User: The target is a bacterial DUF427 domain-containing protein: MPVATWNGQEIARSNDTVVVEGNHYFPADSVDPALLEDSATHSNCPWKGVASYKTLVVDGKRNVDAVWYYPEPKSAAAEIKDRYAFWKGVTVE
The starting design is an 87-residue minibinder: GIIVIEVKVEEATEEEVMRKYREAYKAMAEYLREEAKGRPAKQKIRVRFRDKSGELVAVYNQEIELDPNGKVGPFRPFGPEETFNLN

Predicted complex (target, then binder):
């Protein structure tokens, strides 16, 4: 079962992840919204579309833009719509 | 620096270009992971697509980045994306 961890805190746990390009995309409801802060950062992927970001907040420590997701993915990436992926030191095992 | 990748497509369609783009990006990510040996790394890549006549049909400029755990982050453009006569 994939588990995302950062700063000693479990961020997400789910058997319902989709793996794309080596990244686990977790269901949004597997993450406590109290751990997430909105971000104005966006980036464009030619085949997935525009990624939106969230900042991870654990015990007052912030990992800026450590979470990304695709609210309006292109058709080839429809399976990861609104799922959260993690990087910037977040461990997924 | 920028690693430039030249890719030929049999048909100048968005589907074929995106399929080959995903293959090229995957190969480059695997290469970077091996080169970085688990350390953070960034690499700008420029993928240029040509049809069978040699005409340029698409160019994508993307940076791949590995985090401290060797995970590939989201794709980030560093220059313009261009398409020419692509269906």
């Amino acid at each position: 079962m994939p588990v995302a961890t950062w700063n000693g805190q479990e961020i997400a746990r789910s058997n319902d992840t989709v793996v794309v390009e080596g990244n686990h995309y977790f269901p949004a409801d597997s993450v406590d919204p109290a751990l997430l802060e909105d971000s104005a950062t966006h980036s464009n992927c030619p085949w997935k579309g525009v990624a939106s970001y969230k900042t991870l907040v654990v015990d007052g420590k912030r990992n800026v833009d450590a979470v990304w997701y695709y609210p309006e993915p292109k058709s080839a990436a429809a399976e990861i719509k609104d799922r959260y992926a993690f990087w910037k030191g977040v461990t997924v095992e | 620096g920028i690693i430039v990748i030249e890719v030929k497509v049999e048909e100048a369609t968005e589907e074929e270009v995106m399929r080959k783009y995903r293959e090229a990006y995957k190969a480059m990510a695997e290469y970077l992971r091996e080169e970085a040996k688990g350390r953070p790394a960034k690499q700008k890549i420029r993928v240029r697509f040509r049809d069978k006549s040699g005409e340029l049909v698409a160019v994508y400029n993307q940076e791949i980045e590995l985090d401290p755990n060797g995970k590939v982050g989201p794709f980030r453009p560093f220059g313009p994306e261009e398409t020419f006569n692509l269906n």
Where do they meet?

Reply: The target site spans strands and loops, including the stretch from Ser43 to Lys48, the aromatic Tyr53 and Trp68, the polar Glu21 and Asn23, and the stretch from Phe86 to Val92. The binder's first helix lies against target Pro46 and Trp47, while its strands and a long loop cover much of the rest. All structures and binding effects described here are computed predictions, not laboratory measurements.

User: In what direction, if any, would P74I with E81R move binding?

Reply: Sharply downward, the prediction says. Binder Pro74, in the long loop, nestles against target Tyr53, Trp68 and Trp87, and binder Glu81, in the fourth strand, hydrogen bonds to target Asn44. The variant cannot be placed reliably, so its contacts are unknown. Either the lost proline ring or the charge reversal could be responsible. The start remains the running best.

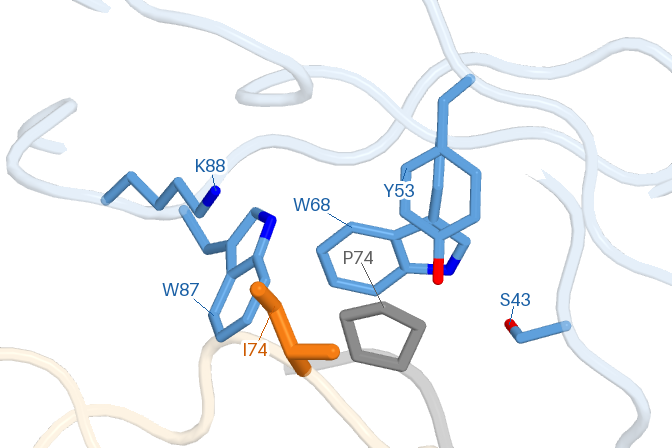
P74I laid onto the earlier pose, with the old side chain gray, the new one orange, and target residues including Tyr53, Trp68 and Trp87 blue. The close-ups each come from a single predicted structure, whose polar contacts are dashed; the text goes by what most predictions agree on, which may be fewer bonds.

User: How does P68E with P77S fare against the running best?

Reply: It is predicted to fare far better. In the binder loop, Pro68 rests on target Lys88, whereas Glu68 rests on target Gly89. Binder Pro77 only grazes the target, but Ser77 hydrogen bonds with target Asn44, backbone to backbone. Serine has the backbone NH that proline lacks, which may allow this pairing, though neither mutation is tested alone. Both enter the running best.

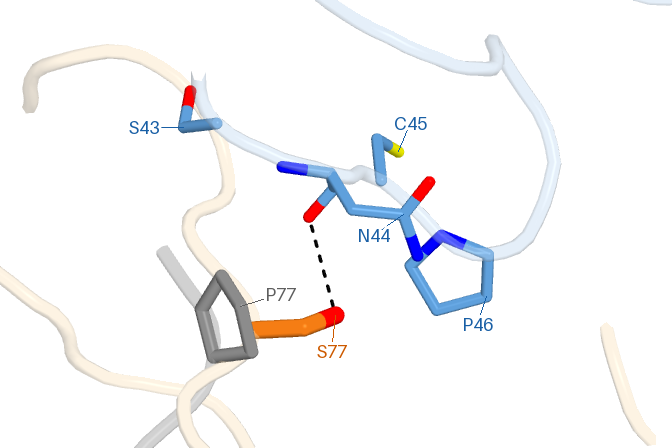
P77S beside target Ser43, Asn44, Cys45 and Pro46.

User: Is V72S worse at binding than the running best?

Reply: No, it is predicted to be better, and it is carried forward. Valine and serine at this loop position both only brush target Asn23 and Trp68, with serine also near target Trp87, so local contacts do not explain the gain. Elsewhere, binder Glu14 and Tyr60 reach target Trp47, while binder Met18 and Tyr21 leave target Pro46.

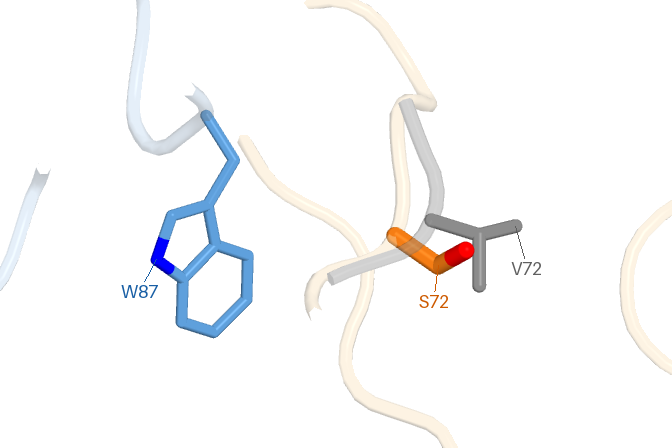
V72S beside target Trp87.

User: Which way would K71L with P74A move binding?

Reply: Steeply downward in the prediction. Binder Lys71, in the loop, hydrogen bonds to the backbone of target Phe86 and leans on target Trp87; leucine keeps only the latter contact. Binder Ala74 still meets target Trp68 but loses proline's contact with target Tyr53. Either loss could matter, and neither mutation is kept.

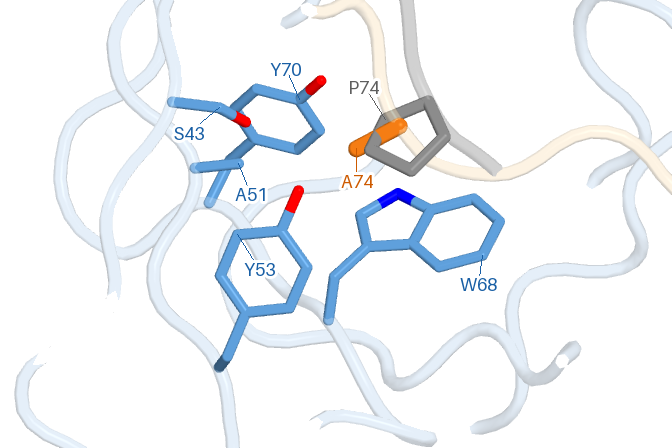
P74A among target residues including Tyr53, Trp68 and Tyr70.

User: Could you describe how V17F with R76D fares?

Reply: It is expected to fare far worse. Binder Val17, in the first helix, skims target Trp47, while phenylalanine finds no lasting contact. In the binder loop, Asp76 stays against target Ser43, as arginine does, and adds a hydrogen bond to the backbone of target Asn44. These contacts leave so large a drop unexplained.

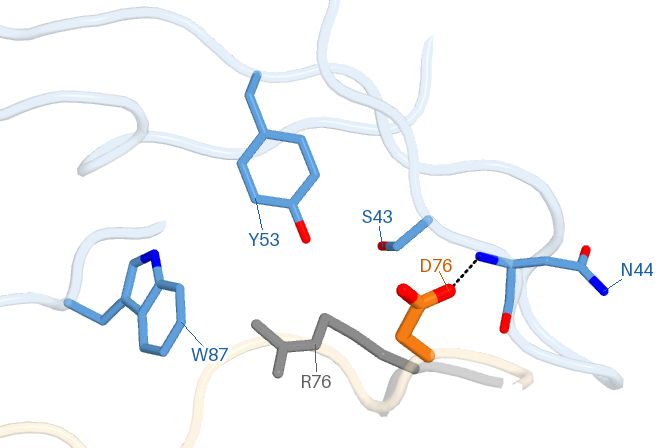
R76D near target Ser43, Asn44, Tyr53 and Trp87.

User: Is Q62M with D67N worse than the running best?

Reply: Yes, its predicted binding is far worse. Binder Asp67, in the loop, hydrogen bonds to the backbone of target Lys88 and Gly89, while asparagine loses both bonds. A charged carboxylate probably suits those backbone NH groups better than a neutral amide. However, binder position 62, in the third strand, also loses its faint contact with target Pro46, so the cause is not isolated.

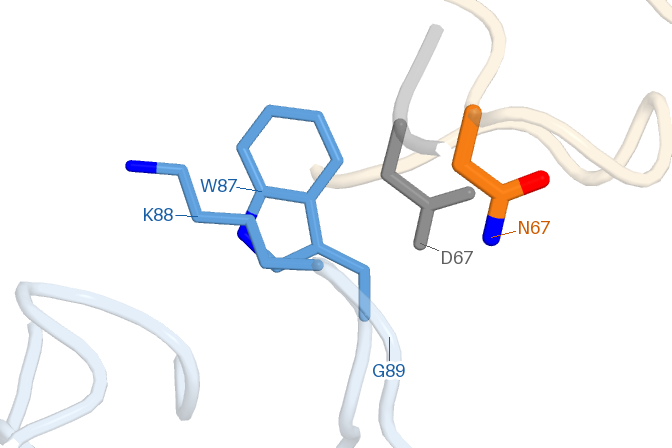
D67N beside target Trp87, Lys88 and Gly89.

User: In what direction would M18A with N69T take binding?

Reply: Downward, as modelled. In the binder's first helix, Ala18 still touches target Trp47, though it offers less surface than methionine. In the binder loop, Thr69 loses asparagine's light contact with target Gly89, Val90 and Thr91. The whole pose also shifts, making this round hard to attribute to either mutation.

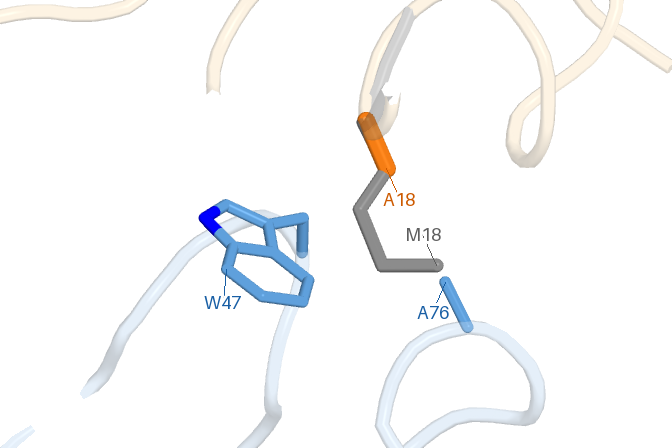
M18A near target Trp47 and Ala76, with the old binder laid onto the new pose.

User: How does K71R with G73L compare?

Reply: It fares far worse in the prediction. Binder Lys71 bonds to the backbone of target Phe86, and binder Gly73 lies close to target Trp68 and Trp87. The variant has no dependable placement to compare with this. Leucine may crowd the loop or forbid a bend that glycine allows, and arginine may fit poorly too.

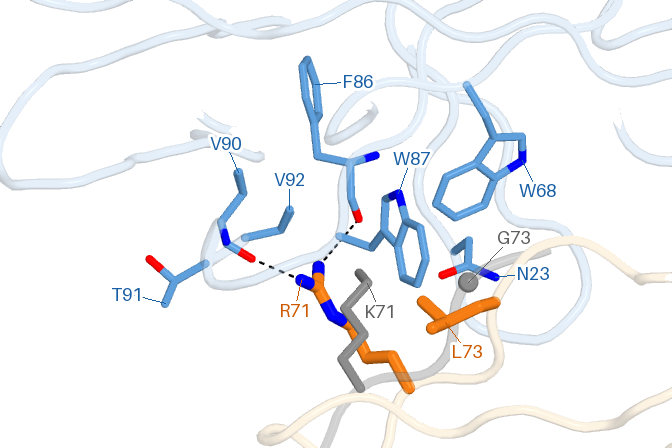
K71R and G73L among target residues including Trp68, Phe86 and Trp87.

User: Is E65V worse at binding the target?

Reply: Yes, it is computed to be worse. Binder Glu65, in the third strand, lies against target Trp87, and so does valine. Elsewhere, binder Glu14 leaves target Trp47 and binder Arg76 leaves target Ser43. The shorter, branched side chain may seat the binder a little differently.

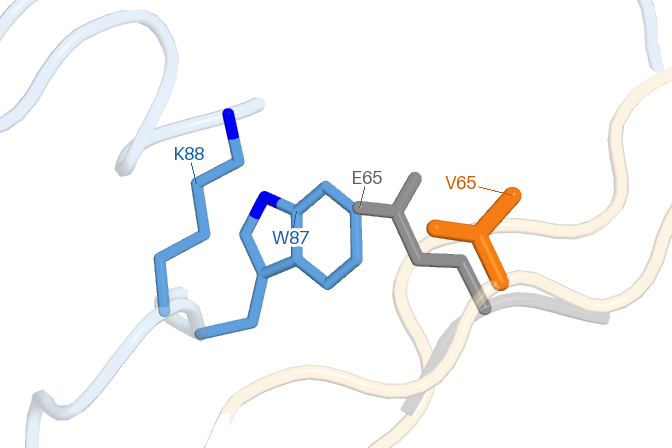
E65V beside target Trp87 and Lys88.

User: Which way, if any, would E14K move binding?

Reply: Neither way; predicted binding stays about level. Binder Glu14, in the first helix, touches target Trp47, whereas lysine holds no consistent contact. That contact therefore seems dispensable, although the running best keeps glutamate.

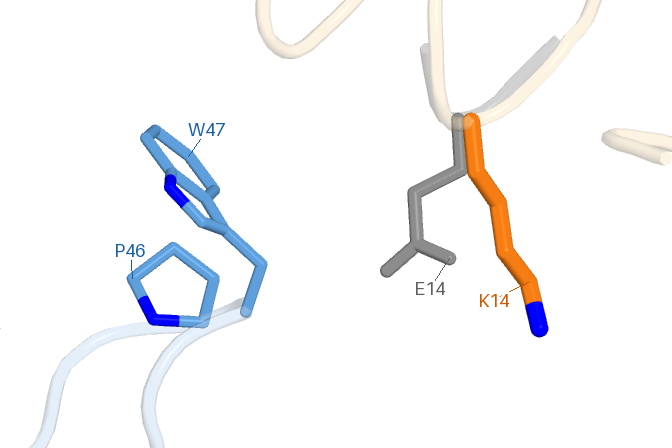
E14K near target Pro46 and Trp47.

User: How does D67M fare?

Reply: Far worse, by prediction. Binder Met67 lies against target Trp87 and Lys88 but cannot reproduce aspartate's hydrogen bonds to the backbone of target Lys88 and Gly89. This round isolates the position, and the asparagine variant loses the same bonds, suggesting a polar anchor that hydrophobic contact cannot replace.

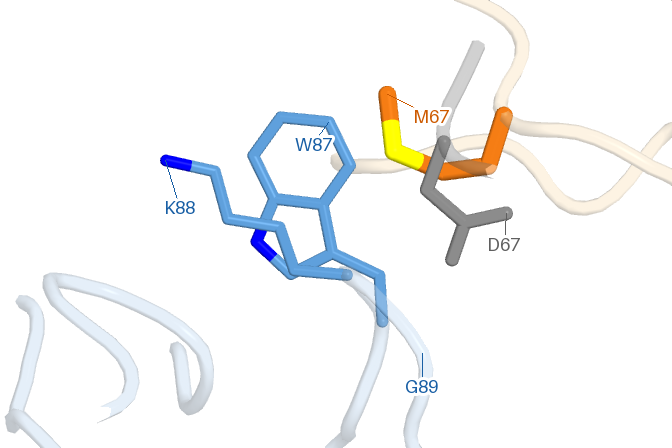
D67M beside target Trp87, Lys88 and Gly89.

User: Is M18N worse than the running best?

Reply: Yes, it is predicted to be worse. Binder Asn18 keeps methionine's contact with target Trp47, but binder Glu14 and Tyr60 lose that ring as binder Arg22 gains it. A short polar amide may cover the indole less well than a flexible, nonpolar methionine.

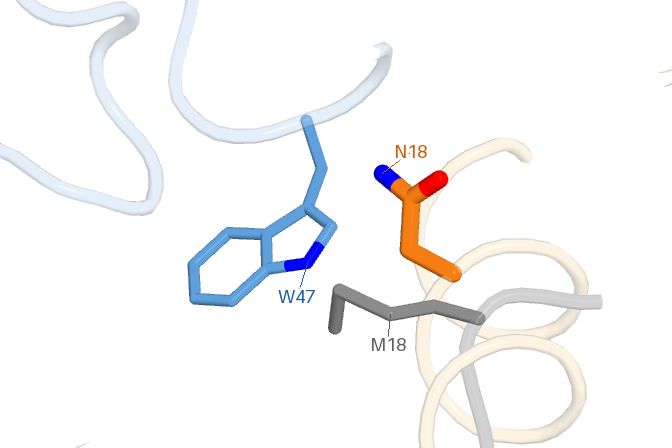
M18N beside target Trp47.

User: In what direction would E81D shift binding?

Reply: In no clear direction; modelled binding stays put. Binder Glu81 rests against target Pro46, and the shorter aspartate hardly reaches it. This fourth-strand contact appears to contribute little, and the running best is unchanged.

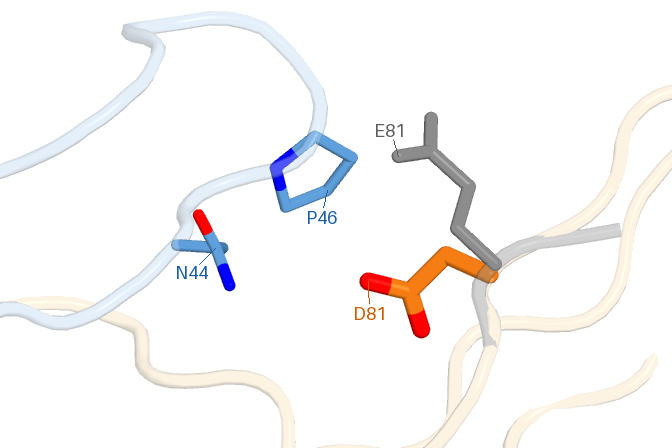
E81D near target Asn44 and Pro46.

User: How does M18E fare against the running best?

Reply: It is expected to fare worse. Binder Glu18 still meets target Trp47, while binder Arg22 replaces binder Glu14 against that ring. Glutamate has roughly methionine's reach, so length alone seems insufficient, and its charge may be less welcome beside the indole.

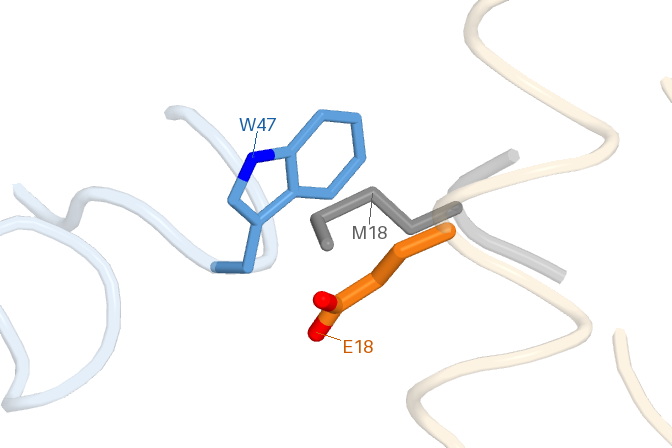
M18E beside target Trp47.

User: Is M18D with F75H worse at binding?

Reply: No, it is predicted to be better, and both mutations join the running best. In the binder loop, Phe75 touches target Glu21, Cys45 and Trp47; histidine gives up Trp47 but keeps the others and hydrogen bonds to Glu21. Binder Asp18 stays against target Trp47, and binder Gln62 gains a bond to the backbone of target Asn44. Given the other replacements at position 18, histidine may be the source of the gain, but this round cannot show whether aspartate helps or hurts.

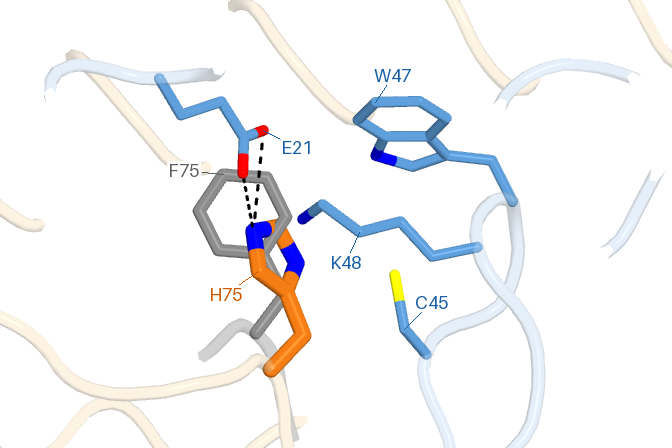
F75H among target Glu21, Cys45, Trp47 and Lys48.

User: Which way, if any, would A24V move binding?

Reply: Neither; the prediction is about the same. At this position in the binder's first helix, neither alanine nor valine keeps contact with the target, which probably explains why the extra bulk is tolerated. Alanine stays.

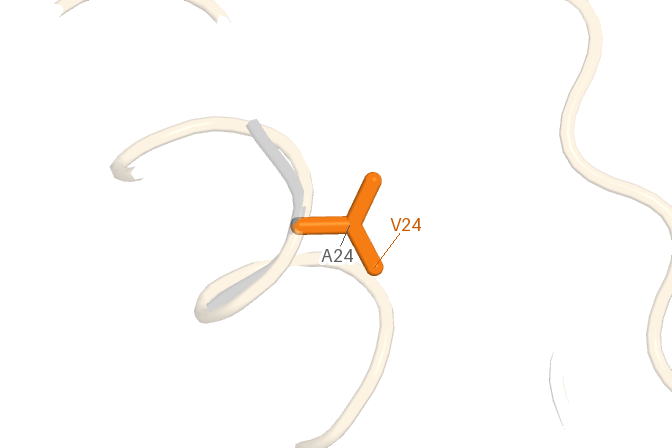
A24V, with no target residue close enough to be drawn.

User: Could you describe how S72L with H75Q fares?

Reply: About equally, as computed. Binder Leu72 makes a backbone hydrogen bond to target Asn23, which serine only brushes. Binder Gln75 preserves histidine's bond to target Glu21 and adds a backbone bond to target Ser43. Meanwhile, binder Lys71 loses its bond to target Phe86, so gains and losses may cancel. Neither mutation is kept.

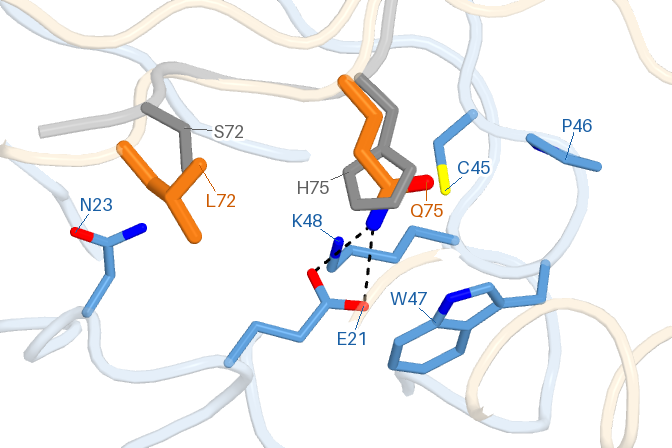
H75Q and S72L among target residues including Glu21, Asn23 and Cys45.

User: Which design is best overall?

Reply: The one carrying M18D, P68E, V72S, F75H and P77S, which has a confidently modelled interface and is predicted to bind far better than the start.
Its sequence is: GIIVIEVKVEEATEEEVDRKYREAYKAMAEYLREEAKGRPAKQKIRVRFRDKSGELVAVYNQEIELDENGKSGPHRSFGPEETFNLN

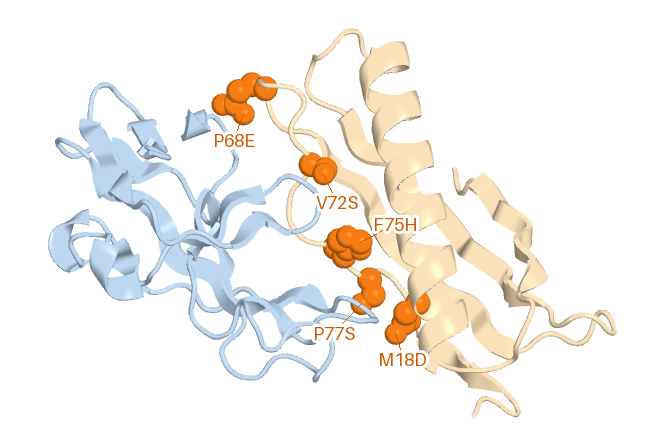
The whole final complex, with the target pale blue, the binder pale orange, and side chains that differ from the start as orange spheres.

User: What does this target want from a binder?

Reply: The predictions favor a binder loop that hydrogen bonds to the target's exposed backbone. The clearest case is binder Asp67, against target Lys88 and Gly89. Paired mutations also point, less firmly, to binder Lys71 for target Phe86, a free backbone NH at binder position 77 for target Asn44, and a donor such as histidine or glutamine at binder position 75 for the side chain of target Glu21.

For the target's rings, they favor binder Pro74 against Tyr53, Trp68 and Trp87, with glutamate over valine at binder position 65 and serine over valine at 72. Binder Tyr21, Arg22 and Tyr60 cover the target's Pro46 and Trp47 patch, though they are never varied. At binder position 18, methionine is preferred to asparagine or glutamate, and aspartate is supported only alongside His75.

The predictions argue against replacing binder Asp67 and, more tentatively, against changing binder Lys71 or Pro74, enlarging binder Gly73, or combining V17F with R76D. Binder positions 14, 24 and 81 appear more forgiving, at least of the single mutations tried.